The target is a protein listed as a kinase inhibitor, possibly a single domain of it: MKKVIVLAAVIFVAANYISAKETGGGDMEITSPTFKHNEYIPAKYTCEGQDINPELVITGVPEGSKSLALIMDDPDAPIGVWVHWVVFDIPIVSRIAENSVPGKLGITNSGKKDYHGPCPPSGVHHYFFKIYALDAQLNLKEGITKGQLEKAMQGHIVAQAELLGLYKRK

The starting binder is a nanobody, numbered sequentially along its chain: QVQLVESGGGLVQPRGSLRLSCAASGFTSSIFYVSWYRQAPGKEREMVSTILFLNDSTNYSDSVKGRFTISRDNAKNTVYLHMNSLKPEDTAVYYCNAYTGSEHPWGQGTQVTVSS

Modelled complex:
Amino acid sequence: MKKVIVLAAVIFVAANYISAKETGGGDMEITSPTFKHNEYIPAKYTCEGQDINPELVITGVPEGSKSLALIMDDPDAPIGVWVHWVVFDIPIVSRIAENSVPGKLGITNSGKKDYHGPCPPSGVHHYFFKIYALDAQLNLKEGITKGQLEKAMQGHIVAQAELLGLYKRK
Amino acid sequence: QVQLVESGGGLVQPRGSLRLSCAASGFTSSIFYVSWYRQAPGKEREMVSTILFLNDSTNYSDSVKGRFTISRDNAKNTVYLHMNSLKPEDTAVYYCNAYTGSEHPWGQGTQVTVSS
């Protein structure tokens, strides 16, 4: 598969070695084996399916990181931003399993501590899986909001990346 | 599962006011938010305002900010759209839509006509 965008959007072959010598934080990525960046999320992971989190793969986490945090949200919702998933104090792992609780749960806009899958009222919405590598464990209680997590992460973020998925209900 | 019925539409003079009601029935405890949409003749349906049931936070389209207010009465399972300073371009069929986590039920709509 030829990834034209990969060369244009990311460091090319020669730049790959340059990136590796510059910083480890800039190389962090989050992907899924079930959909590619800027492509549709399978219905399995949405309100039209099992409504469970997809498998996620995390690479390039800086050495010395102590925990990961994840925020999934949709900025296209009628209320503005709909927060779908808040997870923190995730152990340093390269993989988050499908249908799993990889860390401590915060509260979504549903009022629950869960993964709340895509369910747009109309049109194509953008769903951002944002991953953060932190230099500390936050040790906060479950049920914090996205805003509370973001405040607690200030000064602790050593890398971040995002995966964009799309969804439109049938 | 959830049914929505709009009411309160009618003919109103420019710069007048009108209050729309969206009465919810069925499994109303499943509702996460309610939105008002409108559709003018020959135009696409557009979101007007939304209220989140969790904490009553609200969102408004730019075209109605400062003129419309969304609110709800939980005891009556009713969401209101209070429309002030009405203009001819506010003429449309107004629909409410709910989000229940798995579905987006619509009401049948209520006509608002602002005379010129």

Every structure and outcome here is computed, with each verdict resting on a prediction and none on an experiment.

Is the F32→Y/T58→I/Y99→R variant predicted to bind the target less or more avidly than the starting nanobody? Far less avidly, so the starting design remains the current lead. In CDR1, F32 lies against target W82, S110 and H116, and tyrosine there loses H116. In CDR3, Y99 rests on target W82, H116 and C119. Arginine keeps the hydrogen bond to H116 and the C119 contact but gives up the other packing. CDR2 position 58 only grazes target I79 either way. Elsewhere, binder S102 gains target C47 and framework M47 loses target P78. Thinner aromatic packing is a plausible cause, though this round cannot separate the substitutions.

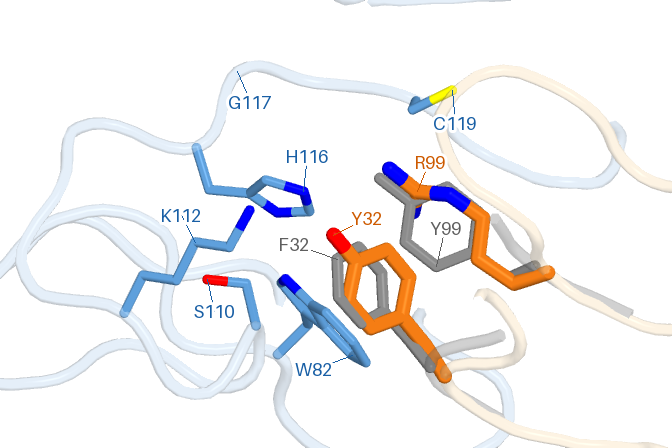
Binder substitutions Y99→R and F32→Y near target W82, S110, H116 and C119, with old side chains gray, new ones orange and target residues blue. Only one of the repeated predictions is pictured each time, with dashes for its possible hydrogen bonds; the discussion ignores those that don't recur across predictions.

How does S29→F fare in the prediction: better binder, worse binder, or equivalent? Better, and it becomes the current lead. Neither serine nor phenylalanine at this CDR1 position makes lasting contact with the target, and binder H104 even stops packing against target C119. The contacts do not explain the gain, although an effect on the loop's shape is conceivable.

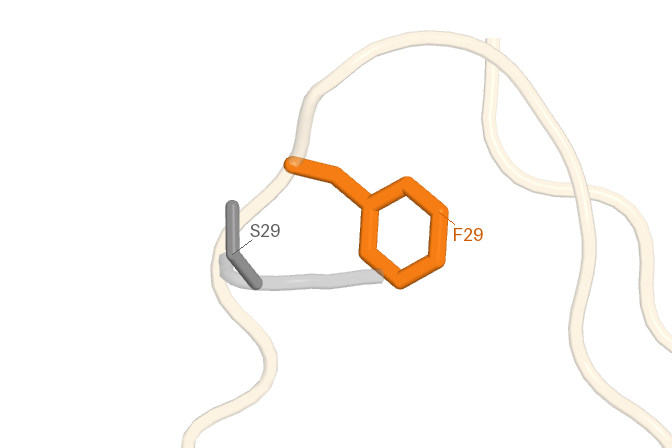
S29→F, with the old binder laid onto the new pose and no target residue near enough to draw.

What would you expect F32→L/L54→S/H104→G to do to the strength of binding? It is predicted to weaken it greatly, and the variant cannot be placed reliably on the target. In the current lead, F32 meets target W82, S110 and H116, while CDR2's L54 meets target N109 and G111. H104, in CDR3, hydrogen-bonds to the target's C119 backbone and lies against P120, P121 and R169. Each substitution shrinks a contacting side chain, so lost surface in any of the three loops could be responsible.

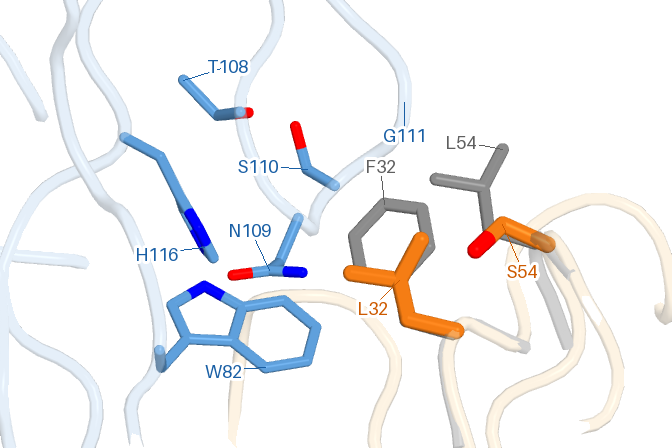
F32→L and L54→S beside target W82, N109, S110, G111 and H116.

Does Y33→I/H104→E give better predicted affinity than the current lead has? No, much poorer affinity, with no trustworthy bound arrangement. Y33, in CDR1, normally sits against target P78 and W82, both good partners for an aromatic ring. Glutamate at 104 might seem suited to target R169, but it also puts a charge where a ring meets target P120 and P121. Losing either ring could account for the result.

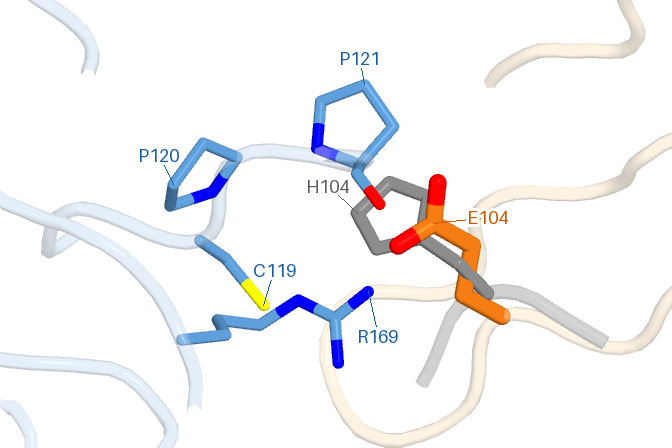
H104→E near target C119, P120, P121 and R169, with the variant laid onto the earlier design's pose.

Should F32→M/Y99→H bind less or more avidly than the current lead? Much less avidly, by prediction, and its position on the target is uncertain. Binder F32 and Y99 both contact target W82 and H116. Methionine is hydrophobic but has no flat face, and histidine is smaller and more polar than tyrosine. This shared patch may need large rings, though neither change is tested alone here.

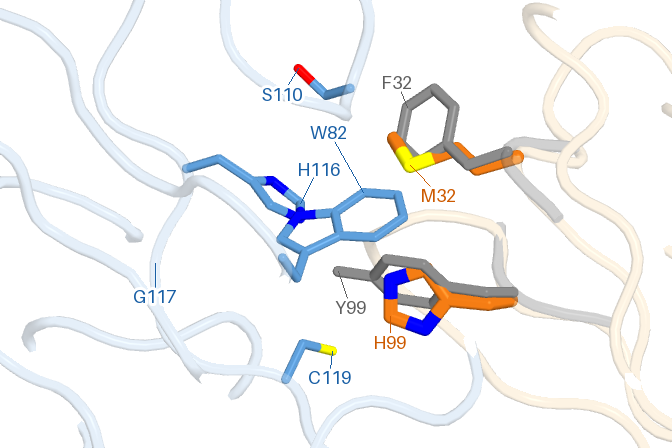
F32→M and Y99→H with target W82, S110, H116 and C119.

Is G101→N computed to be a better binder, a worse one, or equivalent? A far worse one, for which no dependable pose emerges. G101, in CDR3, only brushes target C47, H116 and C119, so direct contact is unlikely to be its main contribution. Glycine fits tight spaces and allows backbone angles that most residues resist, so asparagine may crowd the site or reshape the loop.

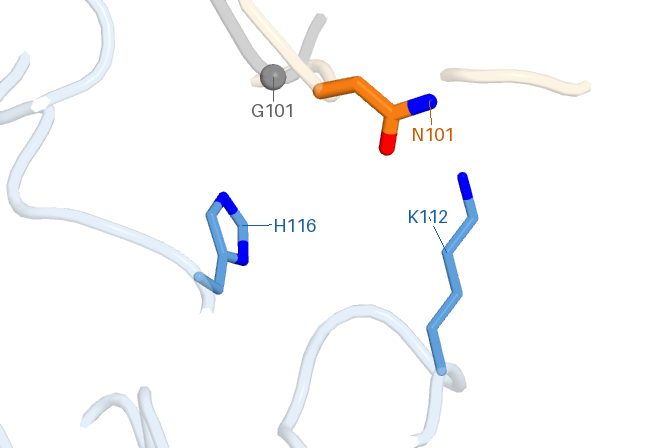
G101→N near target K112 and H116.

What is S35→N/T50→S/S57→G likely to do to binding strength, if anything? The prediction is a large weakening, without a reliable pose. In the current lead, CDR2's T50 hydrogen-bonds to the target's P78 backbone and nestles against P78 and I79. Serine retains a hydroxyl but lacks the methyl group that can fill such a nonpolar contact. Binder S35 in CDR1 and S57 in CDR2 merely skim target P78 and I79, respectively, yet either change could also matter.

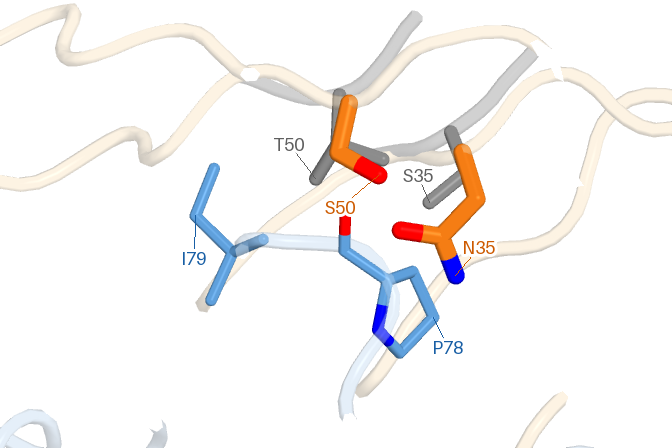
T50→S and S35→N next to target P78 and I79.

Does S35→F/H104→V improve on the predicted affinity of the current lead? No, it is far poorer, and the binder has no well-defined placement. Phenylalanine adds considerable bulk where a small serine lies just beside target P78. Valine is short and branched, and may not span target P120, P121 and R169 as histidine does. Crowding and lost reach are both possible explanations.

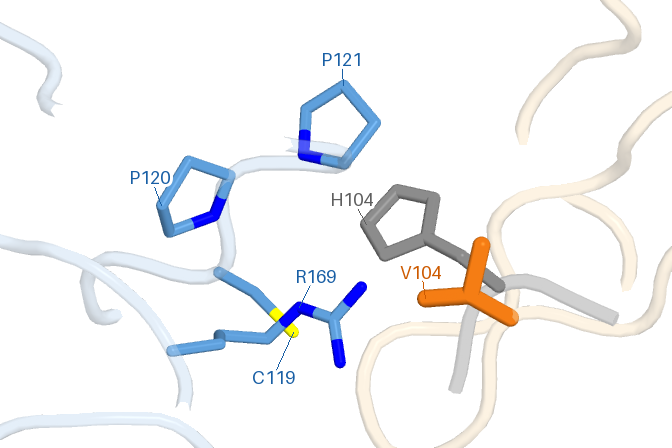
H104→V by target C119, P120, P121 and R169, with the variant superposed on the earlier design's pose.

Is the L54→Q variant expected to bind less or more avidly than the current lead? Far less avidly. Leucine lies against target N109 and G111, whereas glutamine finds no stable partner. Binder F32 also loses target H116, and H104 regaining target C119 does not make up the difference. A target glycine leaves its backbone exposed, which may suit a compact nonpolar side chain better than a flexible polar one.

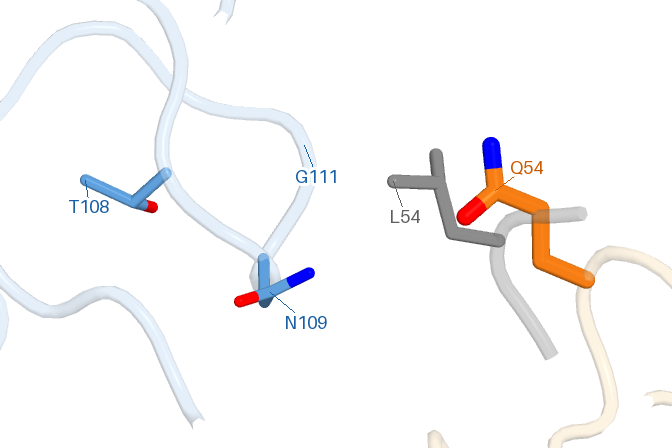
L54→Q alongside target T108, N109 and G111.

How would you rate E103→D/H104→Y: better, worse, or equivalent? It is predicted to be a better binder and becomes the current lead, with S29→F retained. Tyrosine preserves the hydrogen bond to the target's C119 backbone and the contacts with P120, P121 and R169, and adds packing against C119. CDR3 position 103 has no persistent target contact with either acid. The larger ring is an appealing explanation, but the gain belongs to the pair.

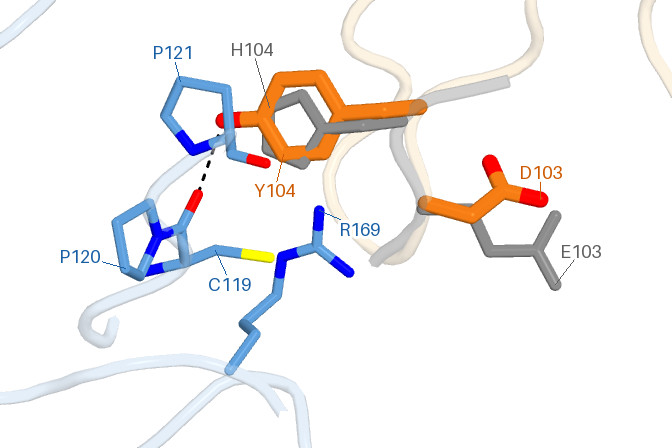
H104→Y and E103→D near target C119, P120, P121 and R169.

What should Y104→F do to the strength of binding? Probably nothing, according to the prediction, so the current lead keeps tyrosine. Phenylalanine still covers target C119, P120, P121 and R169, although the hydrogen bond to the C119 backbone disappears and binder Y99 no longer packs against target H116. The ring at 104 appears to matter more than that bond.

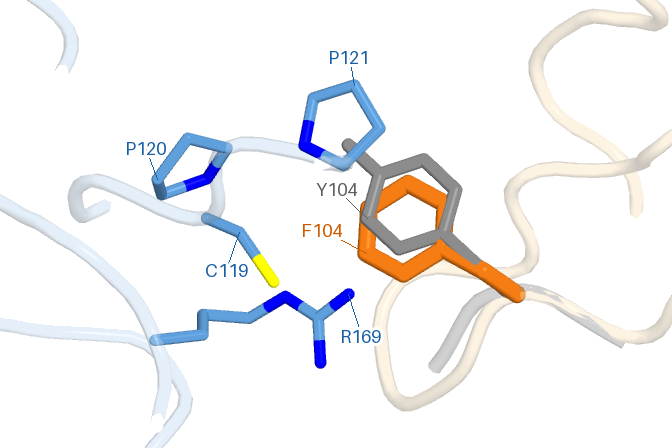
Y104→F with target C119, P120, P121 and R169.

Does G101→Q give better predicted affinity than the current lead has? No, much poorer affinity. Glycine's faint contacts with target C47 and C119 give way to an equally faint one with K112. Binder L54 loses target N109 and G111, and Y104 loses its hydrogen bond to the target's C119 backbone. These wider losses suggest a shift of the whole binder and, together with the asparagine result, a need for glycine's small size or flexibility.

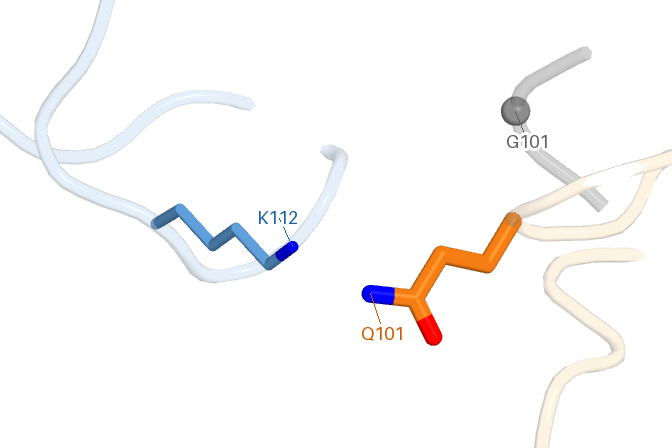
G101→Q beside target K112.

Would Y104→L bind less or more avidly than the current lead? Far less avidly, in the prediction. Leucine still reaches target C119, P121 and R169 but loses P120 and the hydrogen bond to the C119 backbone. Phenylalanine gives up that same bond at no evident cost, so the likelier problem is the missing flat ring and its coverage of both prolines.

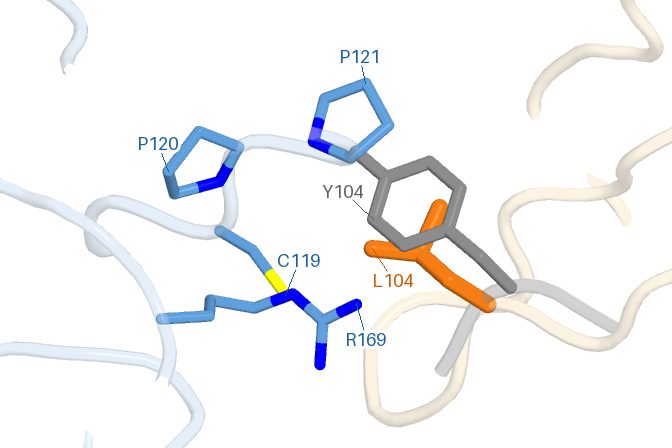
Y104→L among target C119, P120, P121 and R169.

Is Y99→I/Y104→F predicted to be better, worse, or equivalent as a binder? Far worse, and no convincing complex is found. Because Y104→F alone makes little difference, suspicion falls on position 99. Tyrosine there spans target W82, H116 and C119 and hydrogen-bonds to H116. Isoleucine is shorter and has neither a ring nor a polar group with which to do the same.

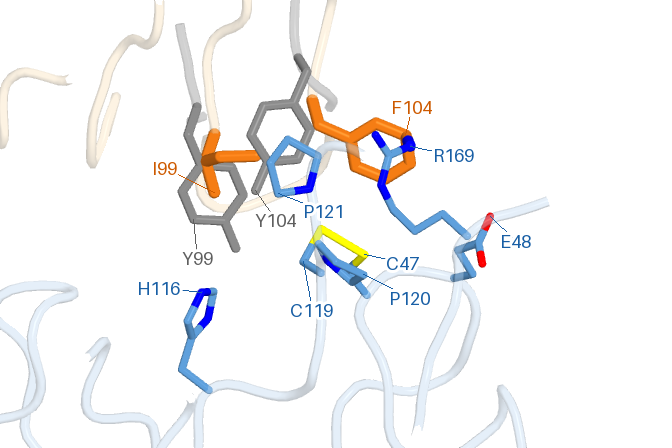
Y104→F and Y99→I near target H116, C119, P120, P121 and R169.

What would you expect of Y99→R on its own? A large drop in predicted binding strength. Arginine retains target C119 but loses the packing against W82 and H116, along with the hydrogen bond to H116. Binder S102 again picks up target C47, to no avail. In the first round, arginine keeps that bond and the variant still fares poorly, which suggests that length and hydrogen bonding cannot replace tyrosine's ring.

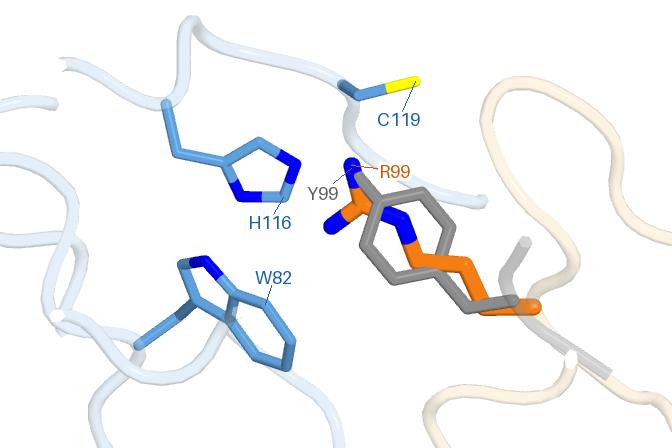
Y99→R with target W82, H116 and C119.

Does F32→M/Y33→R/S102→A raise the computed affinity above that of the current lead? No, it falls steeply, and the pose becomes unreliable. Both CDR1 rings that contact target W82 are removed, and a charge is introduced beside target P78. S102, in CDR3, has only a glancing contact with target C47 and C119. The rings are the likelier loss, though the substitutions cannot be told apart.

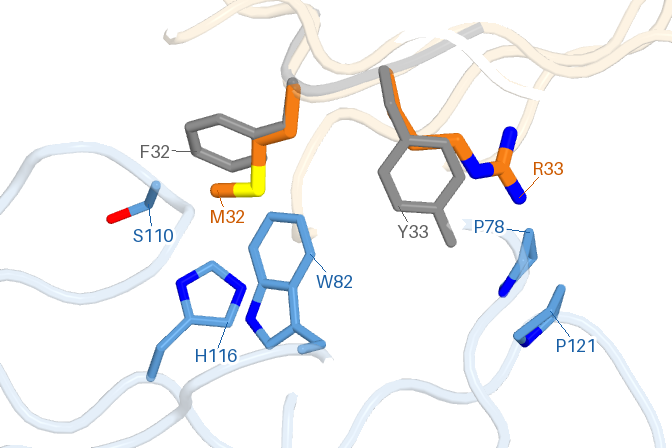
Y33→R and F32→M near target P78, W82, S110 and H116, with the variant laid onto the earlier design's pose.

Is the L54→T variant predicted to bind less or more avidly than the current lead? Much less avidly. Leucine rests against target N109 and G111, while the shorter, more polar threonine only grazes N109. Since the longer glutamine also loses these contacts, the position seems to need nonpolar bulk as well as reach.

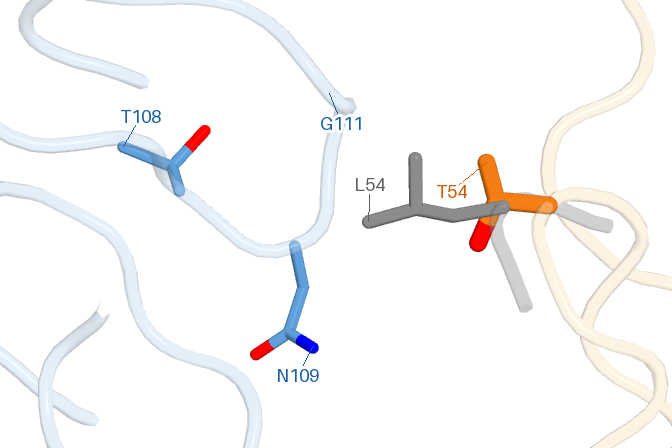
L54→T next to target T108, N109 and G111.

How does T28→I/N55→D/S102→K compare: better binder, worse binder, or equivalent? Better, by prediction, and it becomes the current lead. Position 28 in CDR1 and position 55 in CDR2 make no sustained target contact before or after. Lysine at 102 just brushes target C47 and C119, as serine does. The contacts leave this gain unexplained, and no single substitution can be credited.

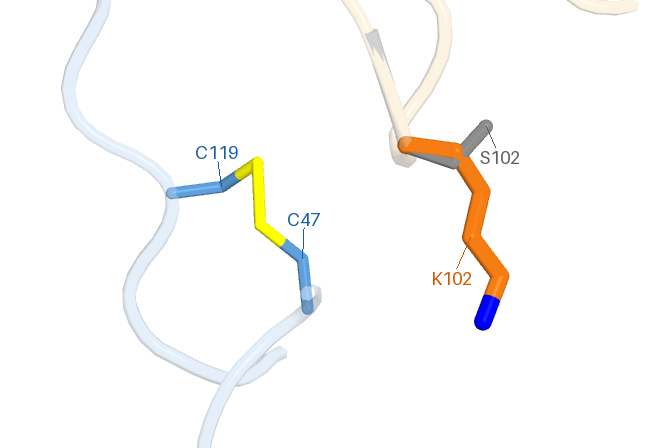
S102→K near target C47 and C119.

The best design overall carries T28→I/S29→F/N55→D/S102→K/E103→D/H104→Y. Its modelled interface is well defined, and it is predicted to bind far better than the starting nanobody: QVQLVESGGGLVQPRGSLRLSCAASGFIFSIFYVSWYRQAPGKEREMVSTILFLDDSTNYSDSVKGRFTISRDNAKNTVYLHMNSLKPEDTAVYYCNAYTGKDYPWGQGTQVTVSS

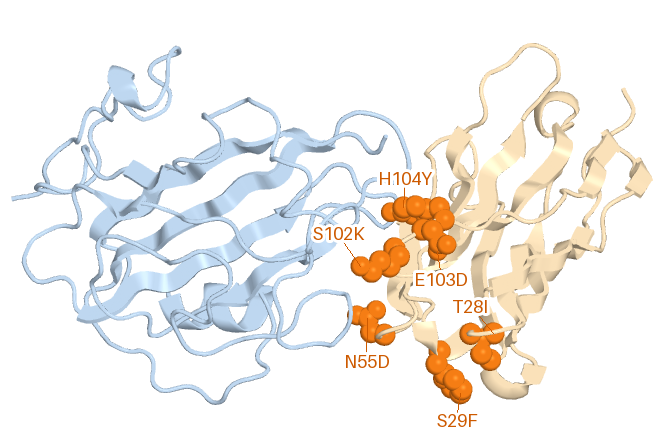
The whole final complex, with the target pale blue, the binder pale orange and side chains that differ from the start shown as orange spheres.

The predictions favor a binder that meets this target with aromatic rings. Tyrosine at binder position 99 covers target W82, H116 and C119 and hydrogen-bonds to H116. Tyrosine or phenylalanine at 104 spans target C119, P120, P121 and R169, apparently with little need for a hydrogen bond. Binder F32 and Y33 complete the packing around target W82 and are best kept, although they are only ever changed alongside other residues.

Binder L54 supplies the nonpolar side chain favored at target N109 and G111. Target P78 and I79 are held by binder M47, T50, L52 and N59, the last hydrogen-bonding to the P78 backbone, but none of these four is tested individually. The predictions argue against replacing the rings with aliphatic or charged side chains, putting polar residues at 54, or enlarging G101. Peripheral positions such as 28, 29, 55, 102 and 103 appear to leave more room for improvement, for reasons the contacts do not reveal.